# Variants of a minibinder against a DUF952 protein

The target was a DUF952 domain-containing protein from Chloroflexota.

Target sequence: MGGAGGSVFRWSISVNVIYHLVHADYWRDLDPTAPYLPADFESDGFTHCTRGLDLLIQVANTYYRDVDGEFLLLEIVESLVSAEVKYEDGFPHIYGPLNRDAIVAIHKMPRHADGCFEAPVNPIKTSSPLVAAG

Starting binder: QAKKLSQEEYNEYYAILAEEYGYTKEDLLNDEEARIQFNFKAHDFFKKEFGIKLTPAQQKAKFDAFLEALKKQ

Backbone model:
């Protein structure tokens, strides 16, 4: 009879989810085996993200409301991002390619006829157990 | 057609807009939420008045230069 188990304290693990908006046409044309870079990465130097979905919607409606087409929301777990994440004026910016295994969900962004974005709805009605990027 | 503004003109408009919208120098230097909401309003102003469509990164660059100028006052 042994049975002395060690006591192990486990820290509560909290994940910080950050969001990135990308045009669906651009996303579709990327190599899905390569890390992600947004279209303007060479000029910007980073991938612009938000913390919080409400802020993502404000970005979408401020900067992209008059841009035609479908947009996708990437849900990203910050701690899984291999490149440096800097918070600049409250916005997380990813300074380098985004490893795709940090992207944990992809949602289609609902839009009204006037172009205004809404928060995506839960895709609970899909019969597909996993949705590939894209 | 979009009008091109120099950085000095951006700084002048940012100062005007801060006063109009009720943001103090201390708000813009020290309050992250104030900076976030101010920048949404400023983007809409430049788009409406001049046809200027900055990306978030471009807006950040213009506003950061303004903040640096503001710190020197």
């Amino acid at each position: 009879m042994g049975g002395a188990g060690g006591s192990v304290f486990r820290w509560s693990i909290s994940v910080n989810v950050i969001y990135h908006l990308v045009h669906a046409d651009y996303w579709r044309d990327l190599d899905p085996t390569a890390p992600y870079l947004p279209a303007d990465f060479e000029s910007d130097g980073f991938t612009h993200c938000t913390r919080g979905l409400d802020l993502l919607i404000q970005v979408a409606n401020t900067y992209y409301r008059d841009v035609d087409g479908e947009f996708l929301l990437l849900e990203i777990v910050e701690s899984l991002v291999s490149a440096e994440v800097k918070y600049e004026d409250g916005f997380p910016h990813i300074y380098g390619p985004l490893n795709r295994d940090a992207i944990v969900a992809i949602h289609k962004m609902p839009r009204h006829a006037d172009g205004c974005f809404e928060a995506p709805v839960n895709p609970i009605k899909t019969s597909s157990p996993l949705v590939a990027a894209g | 057609q979009a009008k091109k503004l120099s950085q000095e003109e951006y700084n002048e408009y940012y100062a005007i807009l801060a006063e109009e919208y009720g943001y103090t120098k201390e708000d813009l230097l020290n309050d992250e939420e104030a900076r976030i909401q101010f920048n949404f309003k400023a983007h809409d102003f430049f788009k409406k008045e001049f046809g200027i469509k900055l990306t978030p990164a471009q807006q950040k660059a213009k506003f950061d230069a303004f903040l640096e100028a503001l710190k020197k006052q």

Nothing was measured in a lab: the structures were computed, and each effect was judged by how a prediction model rated the interface.

## Helix 4 and the loop before it

The first mutant combined Lys60→Gln and Asp64→Asn in binder helix 4, and the model found it far more likely to bind. Asp64 had sat near the target's Asp89, whereas Asn64 hydrogen-bonded to it. Position 60 shifted from target Glu88 and His93 onto Asp89. Relief of charge repulsion plausibly outweighed losses at binder Glu32 and Arg35, though neither mutation was tested alone. This became the parent.

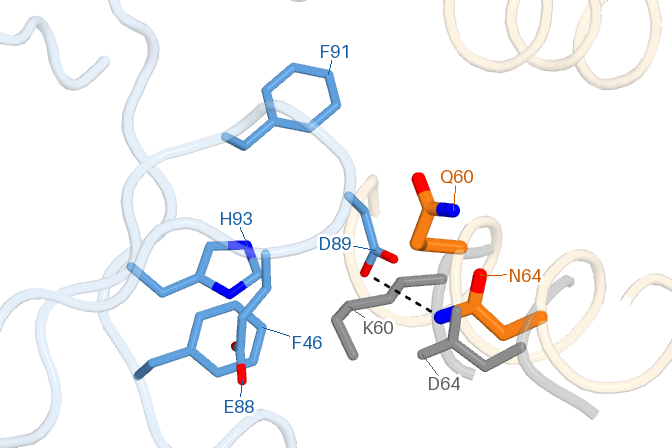
Lys60→Gln and Asp64→Asn near target Glu88, Asp89 and His93, with old side chains gray, new ones orange and target residues blue. The close-ups each come from a single predicted structure, whose polar contacts are dashed; the discussion ignores those that don't recur across predictions.

Thr55→His in the loop, with Pro56→Val in helix 4, made predicted binding far less likely. His55 gained a hydrogen bond to target Asp44, which threonine had only grazed, and Val56 traded target Tyr64 for Val59. These contacts do not explain the drop.

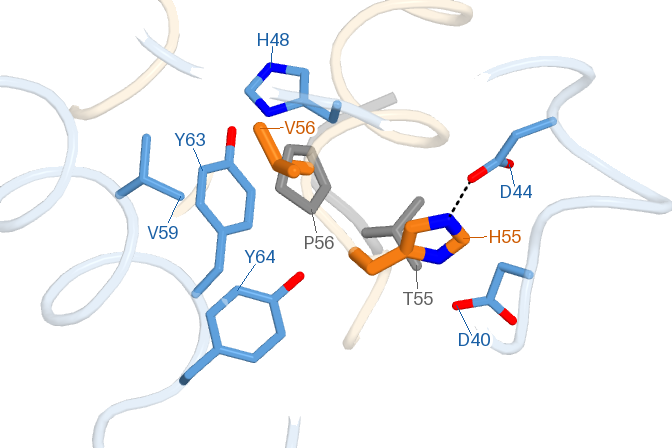
Thr55→His and Pro56→Val with target Asp44, His48, Val59 and Tyr64.

Leu54→Phe, also in the loop, left the modelled chance of binding about the same. Both side chains merely brushed target Tyr63, so the ring probably had little to engage.

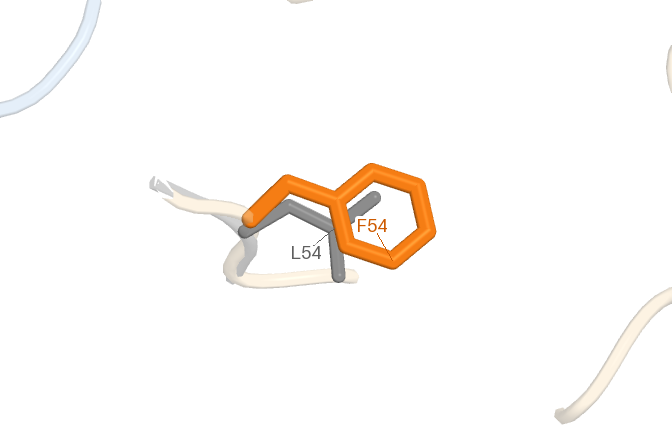
Leu54→Phe, with no target residue near enough to draw.

## The surface around target Tyr63

With His43→Val in helix 3, the design was more likely to bind, by the model. Valine lay against target Thr62 and Tyr63 just as histidine had, so a compact nonpolar group may simply fit that methyl and ring better. Val43 was carried forward.

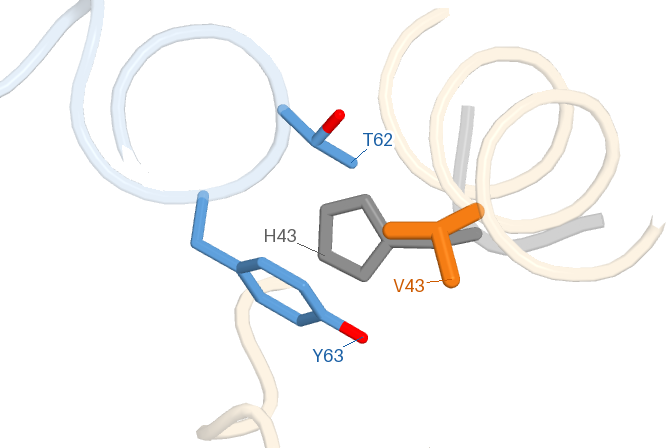
His43→Val beside target Thr62 and Tyr63.

Phe40→Leu in helix 3, paired with Gln60→Arg, was judged far less likely to bind. Phe40 had spanned target Leu55, Gln58, Val59, Thr62 and Tyr63, while leucine reached only Gln58 and Thr62. Helix 4 lost contacts too. Arg60 formed a salt bridge with target Asp89, which apparently could not offset the missing packing.

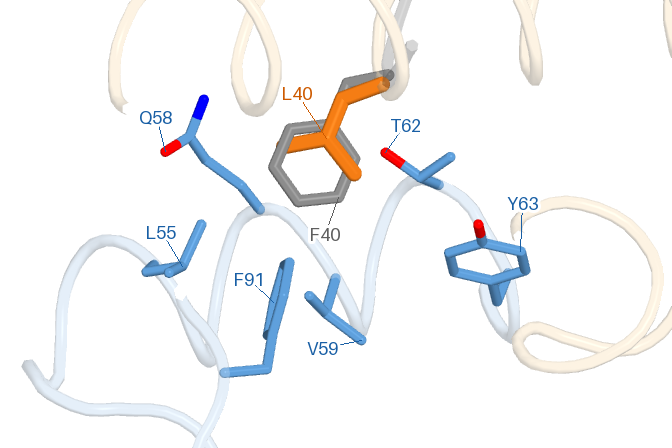
Phe40→Leu among target Leu55, Gln58, Val59, Thr62 and Tyr63.

Ala57→Val and Gln59→Ser, both in helix 4, raised the predicted likelihood of binding. Val57 offered more nonpolar surface to the same target residues, Asp44 and Phe46. Ser59 added a hydrogen bond to target Tyr63, and binder Glu32 regained one to the backbone of target Gly90. Either mutation could be responsible, and both passed into the parent.

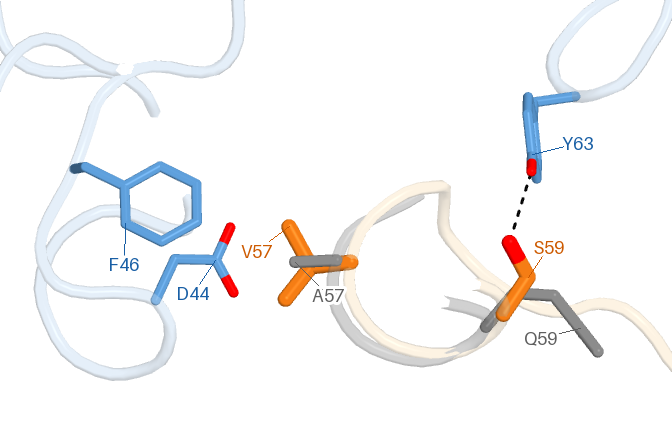
Ala57→Val and Gln59→Ser with target Asp44, Phe46 and Tyr63.

The next mutant, Gln37→Tyr with Phe40→Gln in helix 3, was far less likely to bind according to the model, which could not place it reliably. The parent's Gln37 had hydrogen-bonded to target Gln58. That bond was at risk, and an amide at binder position 40 presumably suited the largely nonpolar patch poorly.

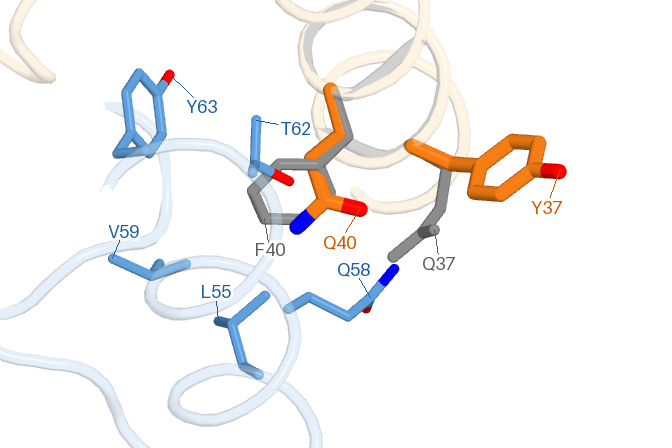
Gln37→Tyr and Phe40→Gln overlaid on the parent's pose, near target Leu55, Gln58 and Tyr63.

Val43→Trp plus Val57→Arg sharply lowered the modelled likelihood of binding. Trp43 still met target Thr62 and Tyr63, while Arg57 formed a salt bridge with target Asp44 but left Phe46. Binder Pro56 and Lys47 also lost contacts, suggesting that the added bulk disturbed the fit.

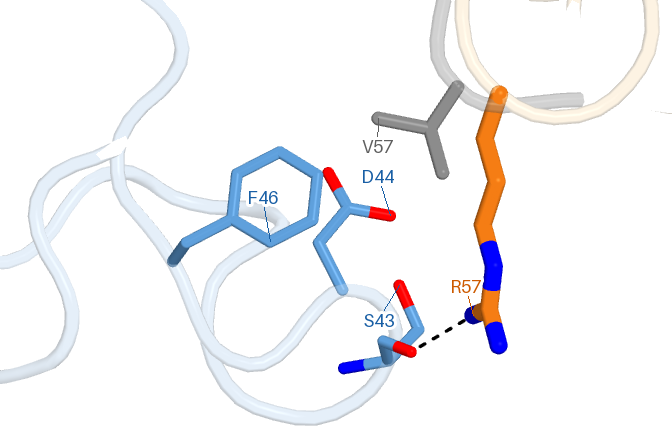
Val57→Arg beside target Ser43, Asp44 and Phe46.

Phe40→Asn, together with the reversion Val43→His, gave a mutant predicted far less likely to bind. Its placement was too uncertain for contacts to be read. Both mutations put polar groups where nonpolar ones had covered target Thr62 and Tyr63, a plausible cost.

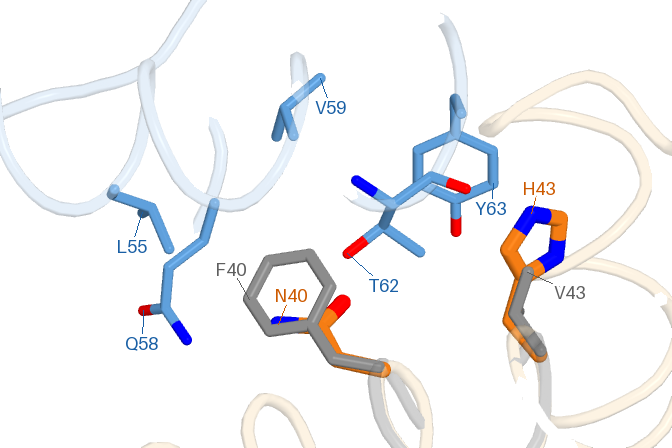
Phe40→Asn and Val43→His superposed on the parent's pose, with target Val59, Thr62 and Tyr63.

For Val43→Asp with Val57→Gln, the model considered binding much less likely. Asp43 hydrogen-bonded to target Tyr63 but lost Thr62; Gln57 kept valine's partners, hydrogen-bonded to target Asp44 and reached His48. The new bonds may not have repaid the cost of stripping water from polar groups, especially the carboxylate.

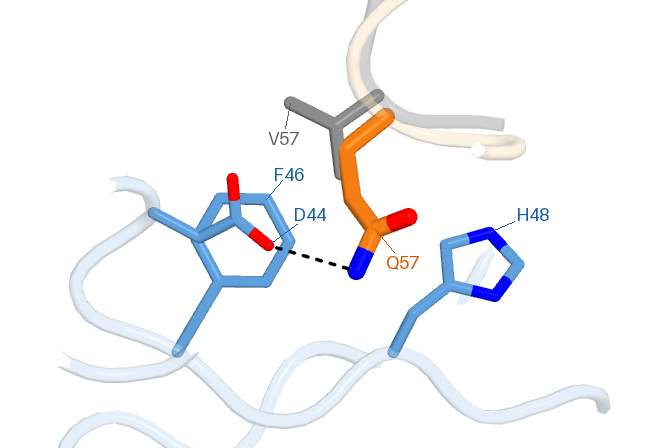
Val57→Gln with target Asp44, Phe46 and His48.

Thr55→Ser and Gln60→Arg together made little difference to the predicted chance of binding. Ser55 stayed at the fringe, and Arg60 again paired with target Asp89, while binder Phe40 and Pro56 lost some packing. The parent was kept. Tolerance of Arg60 here points to Leu40 as the likelier cause of that earlier pair's decline.

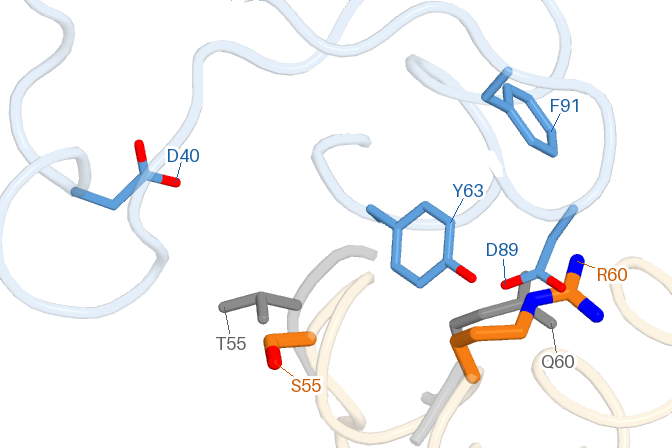
Thr55→Ser and Gln60→Arg near target Asp40, Tyr63, Asp89 and Phe91.

## Along helix 3

Combining Gln37→Tyr with Val43→Glu made binding far less likely in the model, and no dependable pose emerged, so keeping binder Phe40 was not sufficient. Losing the glutamine that bonded to target Gln58, or putting a charge against target Thr62 and Tyr63, could each have contributed.

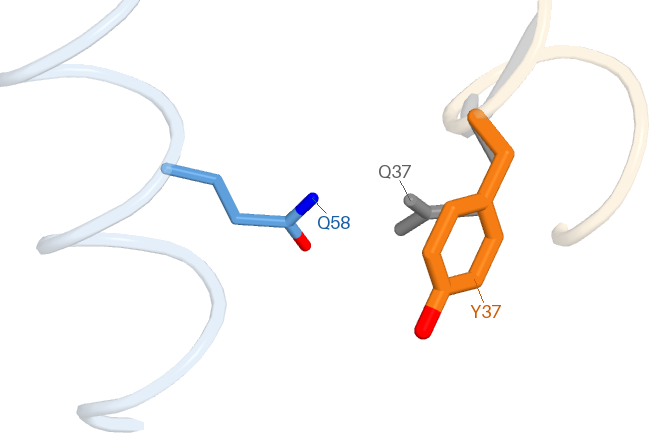
Gln37→Tyr laid onto the parent's pose beside target Gln58.

The Lys47→Arg mutant was computed to be about as likely to bind as the parent. Arginine preserved the salt bridge with target Asp66, but gave up lysine's hydrogen bond to the target's Thr62 backbone and approached its positively charged Arg65. Lysine stayed.

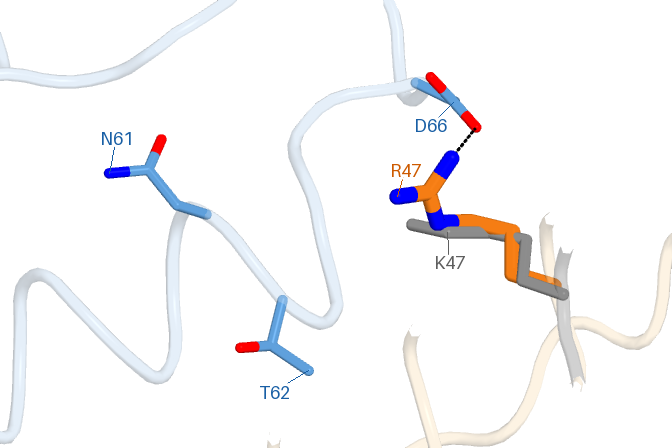
Lys47→Arg with target Asn61, Thr62 and Asp66.

Asn39→Lys with Phe40→Trp came out far less likely to bind, by the model, with no trustworthy arrangement of the complex. Asn39 had only skimmed target Tyr63, so an indole too large for phenylalanine's site is the simpler explanation, although the added charge cannot be excluded.

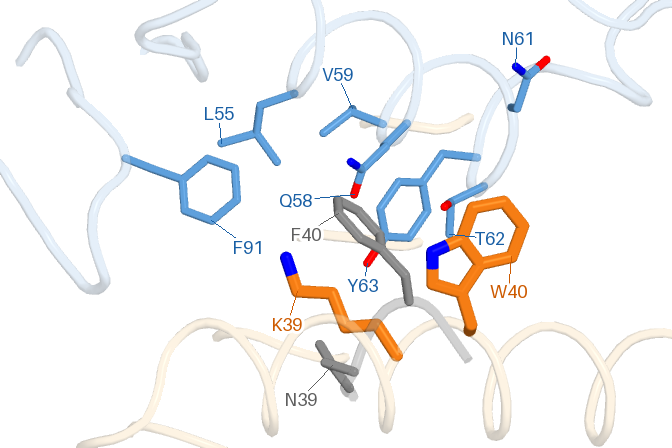
Asn39→Lys and Phe40→Trp near target Leu55, Gln58, Thr62 and Tyr63.

After Ile36→Glu and Phe40→Ala, the predicted likelihood of binding fell steeply, and the binder's position was uncertain. Ile36 had rested on target Phe91. The pair removed hydrophobic side chains from two sites and may also have brought a negative charge near target Asp89.

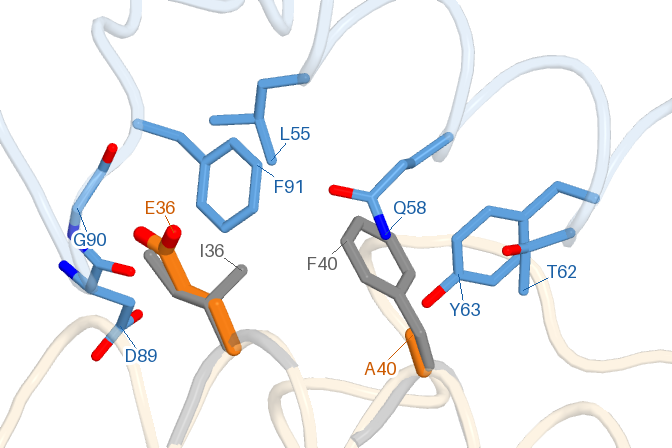
Ile36→Glu and Phe40→Ala overlaid on the parent's pose, with target Leu55, Tyr63, Asp89 and Phe91.

Glu32→Phe on its own left the design less likely to bind in the prediction. Glutamate had lain against target Gly90 and hydrogen-bonded to its backbone. The phenyl ring cannot make that bond and hardly reached the glycine, which probably explains the cost.

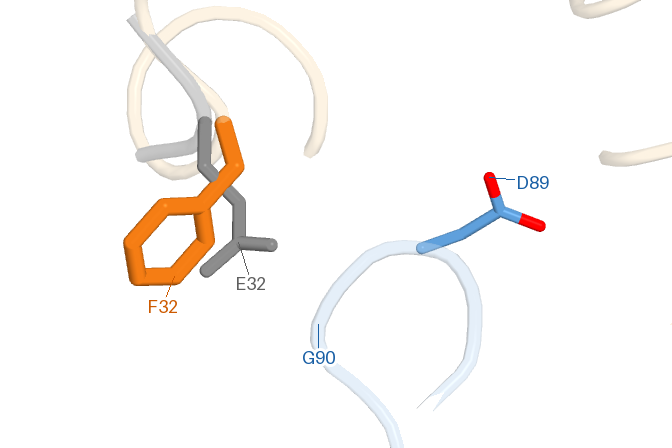
Glu32→Phe beside target Asp89 and Gly90.

Lys47→His was essentially neutral for modelled binding. A hydrogen bond to target Asp66 replaced the salt bridge, and the bond to the target's Thr62 backbone disappeared. A polar contact seems to be enough here, though the mutation was not kept.

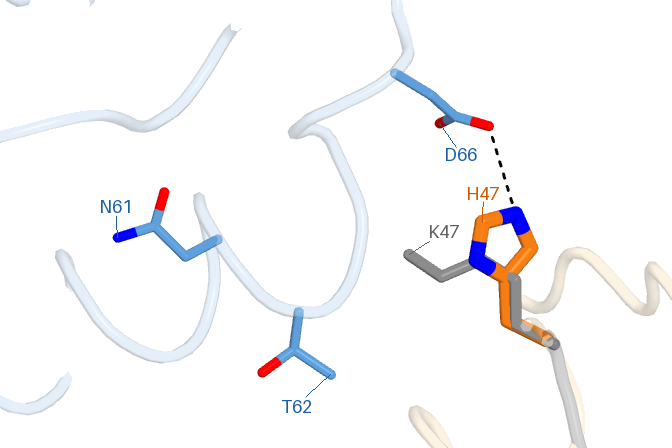
Lys47→His with target Asn61, Thr62 and Asp66.

The single mutant Phe40→His was rated far less likely to bind, and the model could not settle on a pose. Histidine is also a flat aromatic ring, but smaller and more polar. With nothing else changed, this was the cleanest sign that the patch around target Leu55 and Val59 favors phenylalanine's size and hydrophobicity.

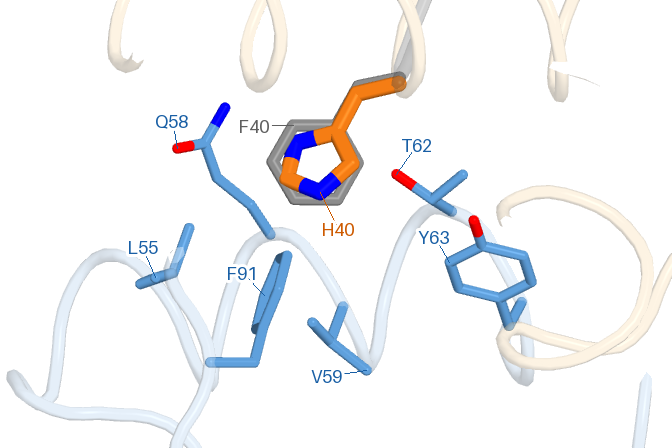
Phe40→His superposed on the parent's pose, among target Leu55, Gln58, Val59, Thr62 and Tyr63.

## The start of helix 4

Pro56→Ile with Val57→Met left binding about equally likely, by the model. Ile56 retained proline's contacts with target His48, Tyr63 and Tyr64, while Met57 kept target Asp44 and Phe46 and added His48. These positions appear to accept some other nonpolar shapes, but the parent was retained.

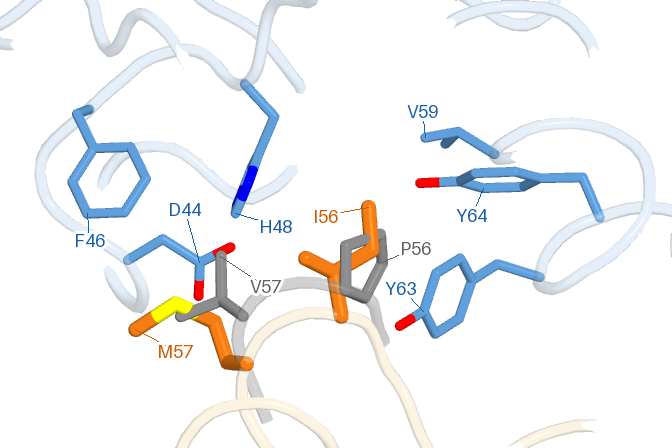
Pro56→Ile and Val57→Met near target Asp44, Phe46, His48, Tyr63 and Tyr64.

## The whole interface

The best design carried His43→Val, Ala57→Val, Gln59→Ser, Lys60→Gln and Asp64→Asn. Its interface was confidently modelled, and it was predicted far more likely to bind than the starting binder.

Final binder: QAKKLSQEEYNEYYAILAEEYGYTKEDLLNDEEARIQFNFKAVDFFKKEFGIKLTPVQSQAKFNAFLEALKKQ

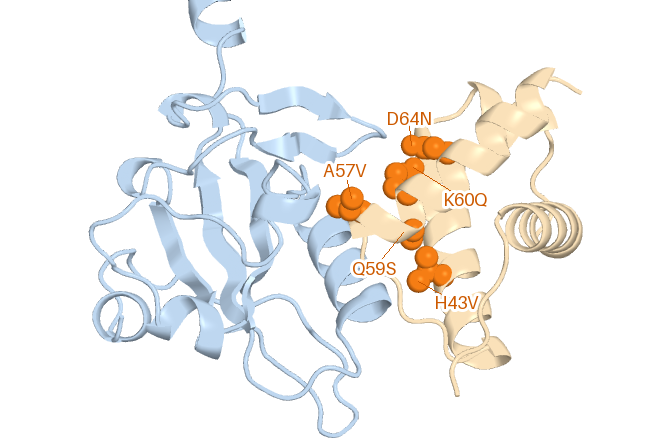
The final complex, with the target pale blue, the binder pale orange and side chains that differ from the start as orange spheres.

Above all, the predictions favor phenylalanine at binder position 40, lying across target Leu55, Gln58, Val59, Thr62 and Tyr63. Every mutant that replaced it fared far worse. Around it they favor a compact valine at 43 and modest nonpolar side chains at 56 and 57, facing target His48, Tyr64 and Phe46. Binder Ile36 on target Phe91 and binder Gln37 on target Gln58 look worth keeping, though neither was changed alone.

Among polar contacts, the predictions favor binder Glu32 bonding to the target's Gly90 backbone, Ser59 bonding to its Tyr63, and neutral Asn64 beside its Asp89. Binder position 47 accepted lysine, arginine or histidine opposite target Asp66, and position 60 accepted glutamine or arginine.

The paired mutants suggest avoiding an acid at binder position 64, charged or very bulky residues at 43, and long polar ones at 57. An added salt bridge or hydrogen bond was no guarantee of better predicted binding, particularly when nonpolar packing was lost with it.